# Designing a nanobody against a four helix bundle protein

The surface this nanobody covers is a stretch of neighboring helices, with a mix of charged, polar and hydrophobic side chains, on a four helix bundle protein from an Elusimicrobiota bacterium.

Target sequence: MRHEDLEIWKKGYVFALSIYKVTNGFPREETYGLTSQLRRAALSIPLNIAEGSVRSSTKDFLHFLNIAEGSLAESYTLIKMACDLGYLSAEKREDLLNQVRVLHHMLNAFEASIRRKSKL

Starting nanobody: QVQLQESGGGLVQAGGSLRLSCAASGTISKFNFLGWYRQAPGKERELVAGIESDGRTTYADSVKSRFTISRDNAKNTVYLQMNSLKPEDTAVYYCAAFDFFSRRGSYWGQGTQVTVSS

The predicted pose of the binder on its target:
């Protein structure tokens, strides 16, 4: 199965694009600070889903999915911080955090599914 | 391991009210986010209302001013008061709890059906 057919990858890709769009409005002094950190965390999500999807073992796939989950948690914290610093509106904060929650649920469900299949 | 169980769903006339409850088998004060989601047939599950650990609440635009989320940490229960119900609110409602600092991270109930007739 190609990663482009995975809903977790599609949602992760959209989330990463959303982060790039909203961080364009961050102050220039954050270019190598919060902007860079949040973009790196967000991009890591679809990249690790894609990397794991081409691995031959379920164990390797789960490893990369765990990395993506860590990047979601990092993104959640950084989005809250960006809003507290005045870089994001409350409305945009809630939109992005909801995307994180939905994706987190989907990753957990997907991981459970592939674990179940591998225990044949 | 926290289990979540929704109750309070049912059939109600348009304009009516329902109060949903979500009982947790464990401590809810540790969660970063507690929420009510809903899913209508053929649609994706959507966030209806949520409450963060610091008490900040959020609501979907479609339910703003009509629905109120609250929690009782001593009773480990989350509530959704739904007023001025519309047929468009018909869905299965799910309680969810998120802790991004633990490996499992999220917990969901089995859902409770809410049906609003005109």
């Amino acid at each position: 199965m190609r990663h482009e057919d995975l809903e977790i990858w599609k949602k992760g890709y959209v989330f990463a694009l959303s982060i790039y769009k909203v961080t364009n409005g961050f102050p220039r002094e954050e270019t190598y600070g919060l902007t860079s950190q949040l973009r790196r965390a967000a991009l890591s999500i679809p990249l690790n889903i894609a990397e794991g999807s081409v691995r031959s073992s379920t164990k390797d796939f789960l490893h990369f999915l765990n990395i993506a989950e860590g990047s979601l948690a990092e993104s959640y914290t950084l989005i809250k911080m960006a809003c507290d610093l005045g870089y994001l509106s409350a409305e945009k904060r809630e939109d992005l955090l909801n995307q994180v929650r939905v994706l987190h649920h989907m990753l957990n469900a997907f991981e459970a599914s592939i674990r179940r299949k591998s225990k044949l | 391991q926290v289990q979540l169980q929704e109750s309070g769903g049912g059939l109600v006339q348009a304009g009516g009210s329902l109060r949903l409850s979500c009982a947790a088998s464990g401590t809810i004060s540790k969660f970063n986010f507690l929420g009510w989601y809903r899913q209508a047939p053929g649609k994706e599950r959507e966030l209806v209302a949520g409450i963060e650990s610091d008490g900040r609440t959020t609501y979907a635009d479609s339910v703003k001013s009509r629905f109120t989320i609250s929690r009782d940490n001593a009773k480990n229960t989350v509530y959704l008061q739904m007023n001025s119900l519309k047929p468009e609110d018909t869905a299965v409602y799910y309680c969810a709890a998120f802790d991004f600092f633990s490996r499992r991270g999220s917990y969901w109930g089995q859902g409770t059906q809410v049906t609003v007739s005109s």

Every structure and outcome here is a computed prediction, with no experiment behind it. Residues are numbered sequentially along each chain rather than by an antibody scheme. Mutations are always in the binder, and each step builds on, and is compared with, the best design so far.

## Step 1: F33L

F33L replaces an aromatic ring in CDR1 with leucine. The starting design has no reliable placement on the target, so Phe33 has no known partners. Would you agree that the variant is a better predicted binder?

You should disagree: it is predicted to bind worse, and Phe33 stays. The variant cannot be placed reliably either, so contacts offer no explanation.

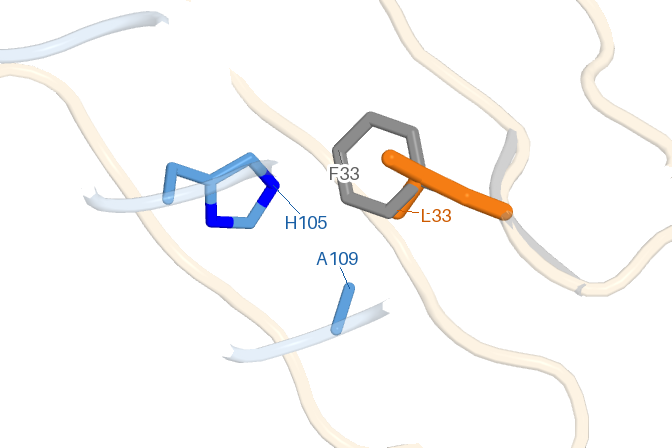
F33L near target His105 and Ala109, with the old side chain in gray, the new one in orange and target residues in blue. These views use one predicted model apiece and draw its polar contacts as dashes; the text counts only contacts that most of the models share.

## Step 2: R104G

R104G removes a long, positive side chain from CDR3, where contacts are still undefined. How would you describe its impact on predicted binding?

It is most likely positive, and the mutation is kept. The binder now has a credible pose, with Gly104 brushing target Glu69 and Asn108. Glycine's small size and flexibility may let the loop settle against the helices.

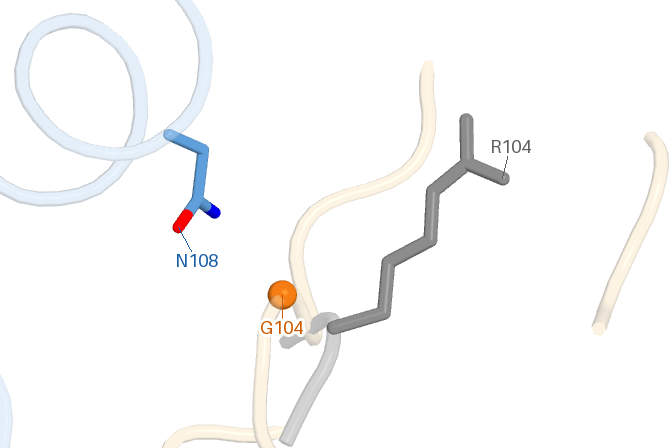
R104G beside target Asn108.

## Step 3: N32V and E52Q

N32V changes a CDR1 residue resting against target Tyr76. E52Q neutralizes a CDR2 glutamate that forms salt bridges with target Lys80 and Arg93 while lying near the negative Glu94. Does the pair reduce predicted affinity?

Yes, it reduces it sharply, and both are dropped. The pose becomes uncertain. Losing the salt bridges is a plausible cause, but the two mutations' effects cannot be separated.

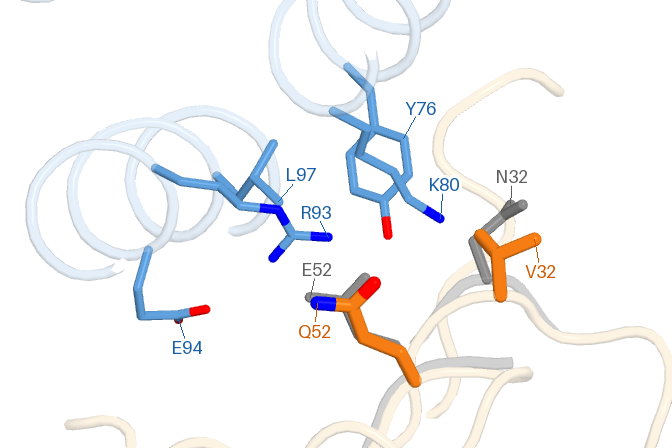
E52Q and N32V with target Tyr76, Lys80, Arg93 and Glu94.

## Step 4: S106R

S106R puts arginine in place of a CDR3 serine that hydrogen bonds to target Asn108. Is it fair to claim better predicted binding?

No, the variant is predicted to bind worse, so serine remains. No dependable pose emerges, perhaps because arginine is too bulky for this spot.

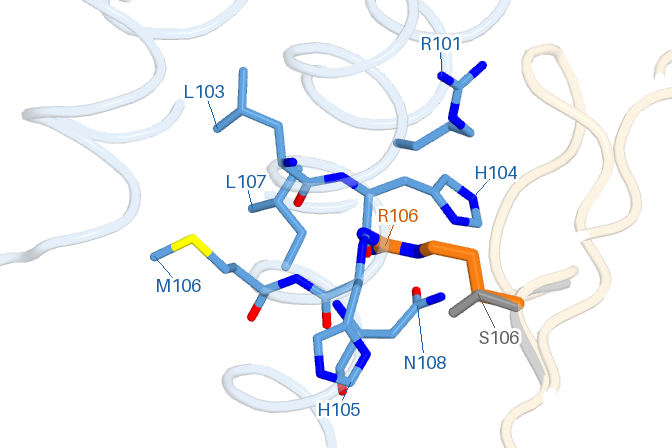
S106R near target His104, His105 and Asn108.

## Step 5: R56L

R56L changes a CDR2 arginine that makes a salt bridge with target Asp84 and lies against target Arg93, another positive residue. What is the predicted impact on binding?

It is probably favorable, and leucine is carried forward. Leu56 gives up the salt bridge but still touches Arg93, now without charge repulsion, which may help in this setting. CDR3 also shifts: binder Phe98, Phe101 and Arg103 reach target His104, Tyr76 and Asn66 respectively, while binder Ser106 loses its hydrogen bond.

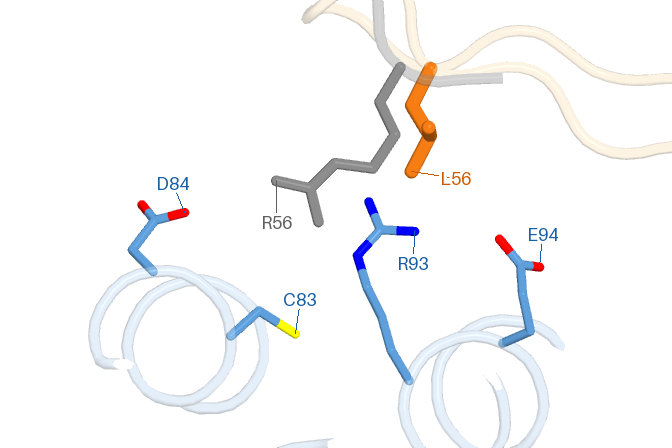
R56L with target Asp84 and Arg93.

## Step 6: F100M

F100M substitutes a flexible chain for a CDR3 ring nestled against target Tyr76, Val100 and His104. Does it lower the computed affinity?

Yes, it does, and Phe100 stays. Methionine keeps Tyr76 and His104 but misses Val100. Despite some gains elsewhere, binder Gly104 also loses a backbone hydrogen bond to target Asn108. A broad ring seems to fill this patch better.

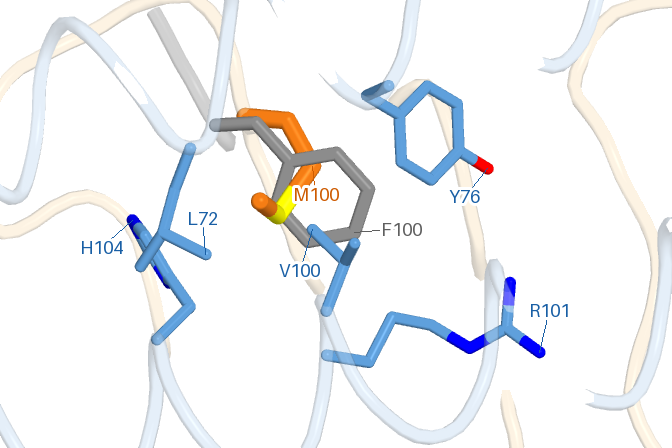
F100M among target Tyr76, Val100 and His104.

## Step 7: S106G

S106G removes the side chain of binder Ser106, which currently leans on target Asn108. Suppose someone calls this a better predicted binder: do you agree?

You should not, since it is predicted to bind far worse and is discarded. The pose is no longer trustworthy. At this stage the loop may depend on serine's contact or its more restricted backbone.

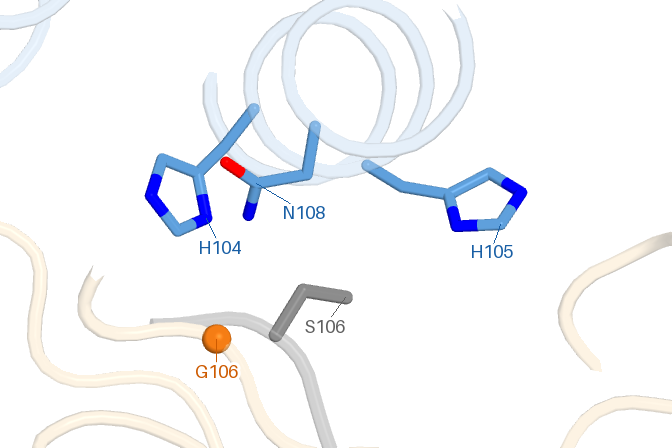
S106G near target His104, His105 and Asn108.

## Step 8: G104R

G104R restores the original arginine where binder Gly104 makes a backbone hydrogen bond to target Asn108. How would you describe the effect on modelled binding?

It is most likely strongly negative, so glycine stays. The binder again lacks a reliable placement. Together with step 2, this suggests that arginine obstructs the loop's close approach.

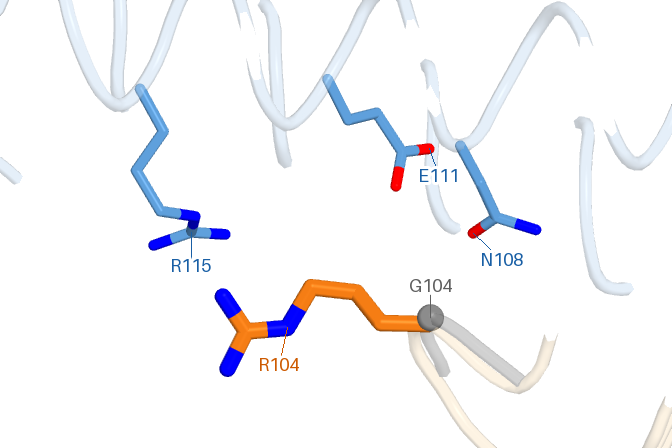
G104R near target Asn108, Glu111 and Arg115.

## Step 9: F98Y

F98Y adds a hydroxyl to a CDR3 ring that lies against target Arg101 and His104. Does this weaken predicted binding?

Yes, by a large margin, and the mutation is dropped. The variant has no convincing pose. The site may lack room for a side chain longer than phenylalanine.

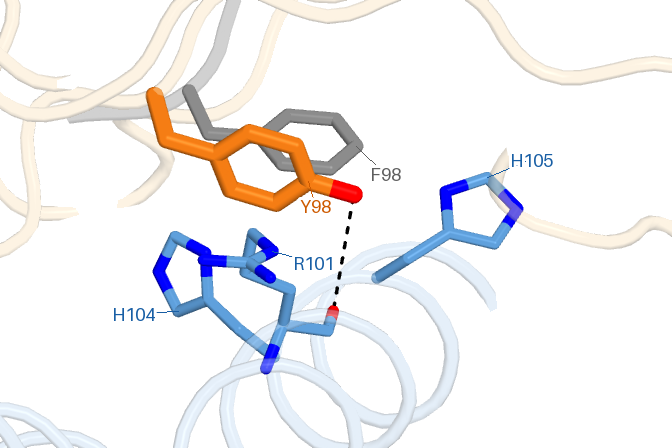
F98Y with target Arg101, His104 and His105.

## Step 10: T58N

T58N exchanges a CDR2 threonine, hydrogen bonded to target Glu94, for another polar residue. Agree or disagree that the variant should bind better?

Disagree: it is predicted to bind much worse, and Thr58 remains. Yet Asn58 keeps the hydrogen bond and adds packing with Glu94, while binder Glu52 gains a hydrogen bond to target Tyr76. The contacts do not explain this result.

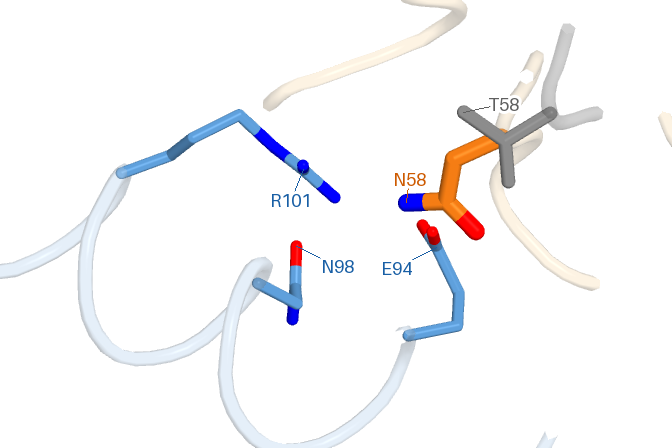
T58N with target Glu94, Asn98 and Arg101.

## Step 11: F98N

F98N replaces the binder ring lying against target Arg101 and His104 with a small amide. What impact on binding would you expect?

The predicted impact is positive, and the mutation is kept. Binder Asn98 hydrogen bonds to the backbone of target Arg101 and to His104 and His105, and packs against Arg101 and His105. Framework Tyr37 gains a hydrogen bond to the target's own Asn98, while binder Phe101 lets go of target Ala73 and Tyr76. A compact amide probably reaches polar partners that a ring cannot satisfy.

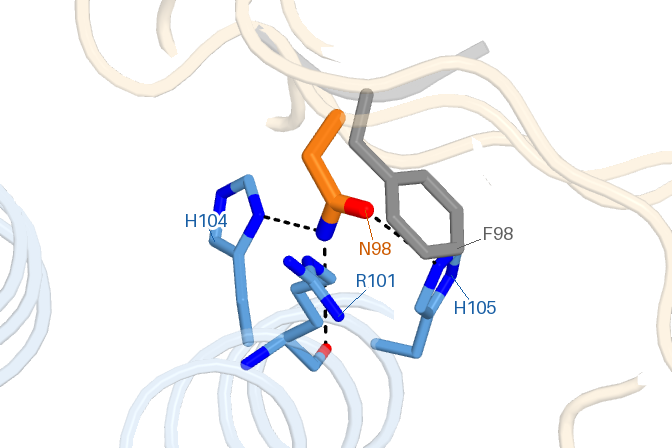
F98N with target Arg101, His104 and His105.

## Step 12: F100V

F100V shrinks the binder ring that now touches target Ala73, Tyr76, Val100 and His104. Does it reduce predicted affinity?

Yes, greatly, so Phe100 is retained. Valine touches target Leu72, Ala73 and Tyr76 but reaches neither Val100 nor His104. Binder Asn98 loses its hydrogen bonds to target Arg101 and His105, and new contacts elsewhere apparently do not compensate. As with methionine, the replacement seems unable to span the patch.

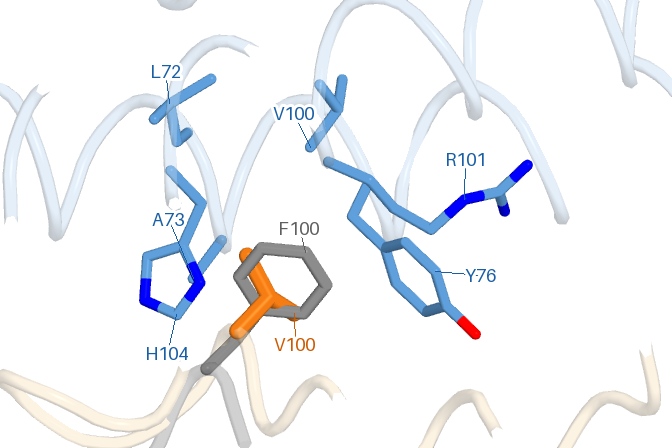
F100V among target Leu72, Ala73, Tyr76, Val100 and His104.

## Step 13: F101S

F101S puts serine in place of a CDR3 phenylalanine that now has no lasting contact with the target. Would you accept the claim that this variant is a better predicted binder?

You should: it is predicted to bind better and is carried forward. Ser101 has no steady partner either, but binder Gly104 gains a backbone hydrogen bond to target Glu69, while binder Asn98 stops packing against His105. Any benefit seems indirect, perhaps from the loop resettling without the ring.

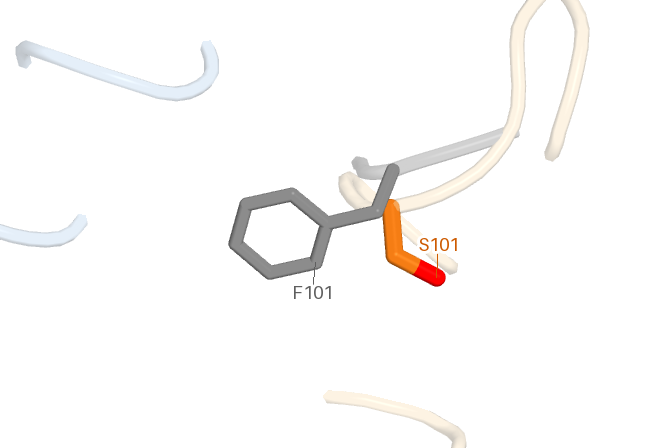
F101S, with no target residue close enough to be drawn.

## Step 14: N32D and L56R

N32D adds a negative charge to a binder residue that grazes target Tyr76. L56R restores arginine where leucine only just reaches target Arg93. How would you describe their joint impact on predicted binding?

It is most likely positive, and both are kept. Asp32 still grazes Tyr76, and Arg56 lies against Arg93 despite their like charges. Binder Glu52 leaves target Tyr76 and Lys80 and regains a salt bridge with Arg93, and binder Asn98 packs against His105 again. Neither mutation can be credited alone, so this does not overturn step 5.

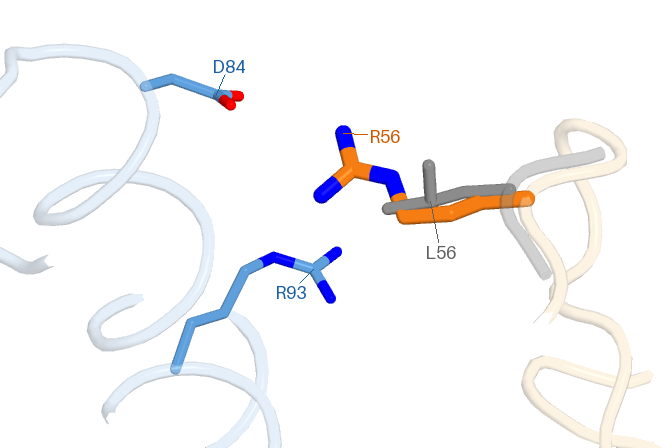
L56R with target Asp84 and Arg93.

## Step 15: S106G

S106G now acts on a binder serine that touches target His104, His105 and Asn108 and hydrogen bonds to Asn108. Does it reduce predicted affinity here?

No, it leaves it about the same, and Ser106 stays. The backbones of binder Gly105 and Gly106 both hydrogen bond to Asn108, possibly offsetting binder Asn98's lost contact with His105. The contrast with step 7 shows how much a mutation's effect can depend on the rest of the design.

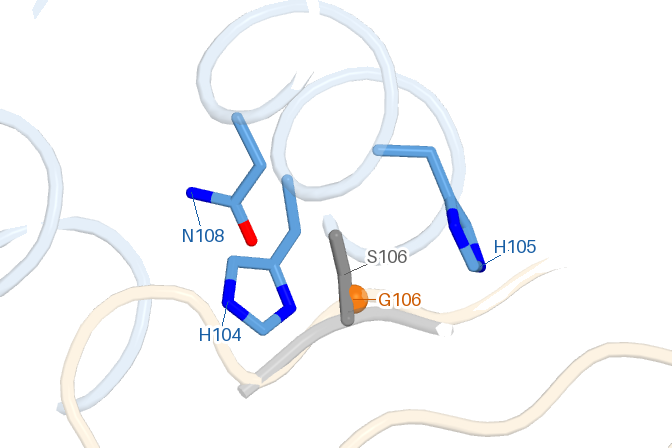
S106G with target His104, His105 and Asn108.

## Step 16: S106D

S106D places a negative charge at the same serine, with its contacts to target His104, His105 and Asn108. Do you agree that predicted binding improves?

You should disagree: it is predicted to worsen, and serine remains. Asp106 hydrogen bonds to His105 instead of Asn108 and no longer touches His104. Binder Asn98 loses its hydrogen bonds to target Arg101 and His105, and binder Glu52 loses its salt bridge with Arg101. Aspartate may compete for His105 and unsettle that network.

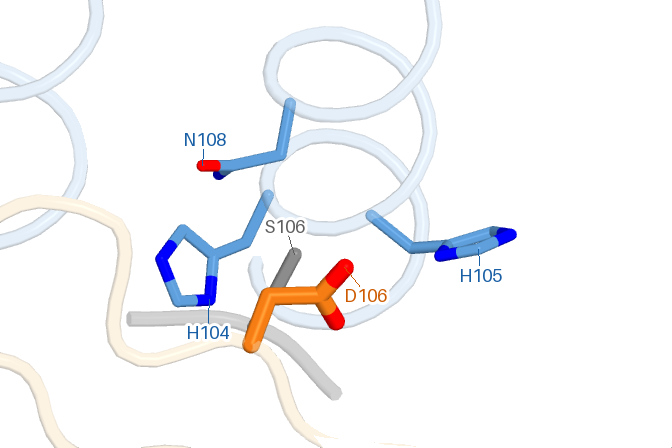
S106D with target His104, His105 and Asn108.

## The resulting design

The best design overall comes from step 14. It carries N32D, F98N, F101S and R104G, with position 56 back at arginine. It has a confidently modelled interface and is predicted to bind far better than the start.

Final nanobody: QVQLQESGGGLVQAGGSLRLSCAASGTISKFDFLGWYRQAPGKERELVAGIESDGRTTYADSVKSRFTISRDNAKNTVYLQMNSLKPEDTAVYYCAANDFSSRGGSYWGQGTQVTVSS

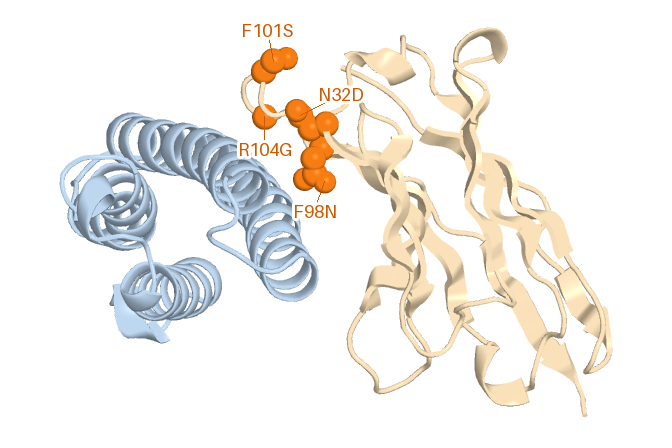
The final complex, with the target in pale blue, the binder in pale orange and side chains that differ from the start as orange spheres.

## What this target wants

The predictions favor an interface carried largely by CDR3. They favor a compact amide at binder position 98 for target Arg101, His104 and His105, and phenylalanine at binder 100 to span target Ala73, Tyr76, Val100 and His104. Glycine suits binder 104, whose backbone meets target Glu69. Serine is the most dependable choice at binder 106, beside target Asn108, and also suits binder 101, which makes no steady contact.

Around this core, the modelled interface uses binder Glu52 to pair with target Arg93 and Arg101, Thr58 against target Glu94, and Phe33 against target Arg101. Framework Tyr37 and Trp108 hydrogen bond to target Asn98 and His105 respectively. Preferences at binder positions 32 and 56 remain unsettled.

In the binder, the predictions argue against tyrosine at 98, methionine or valine at 100, arginine at 104, arginine or aspartate at 106, asparagine at 58, and N32V combined with E52Q.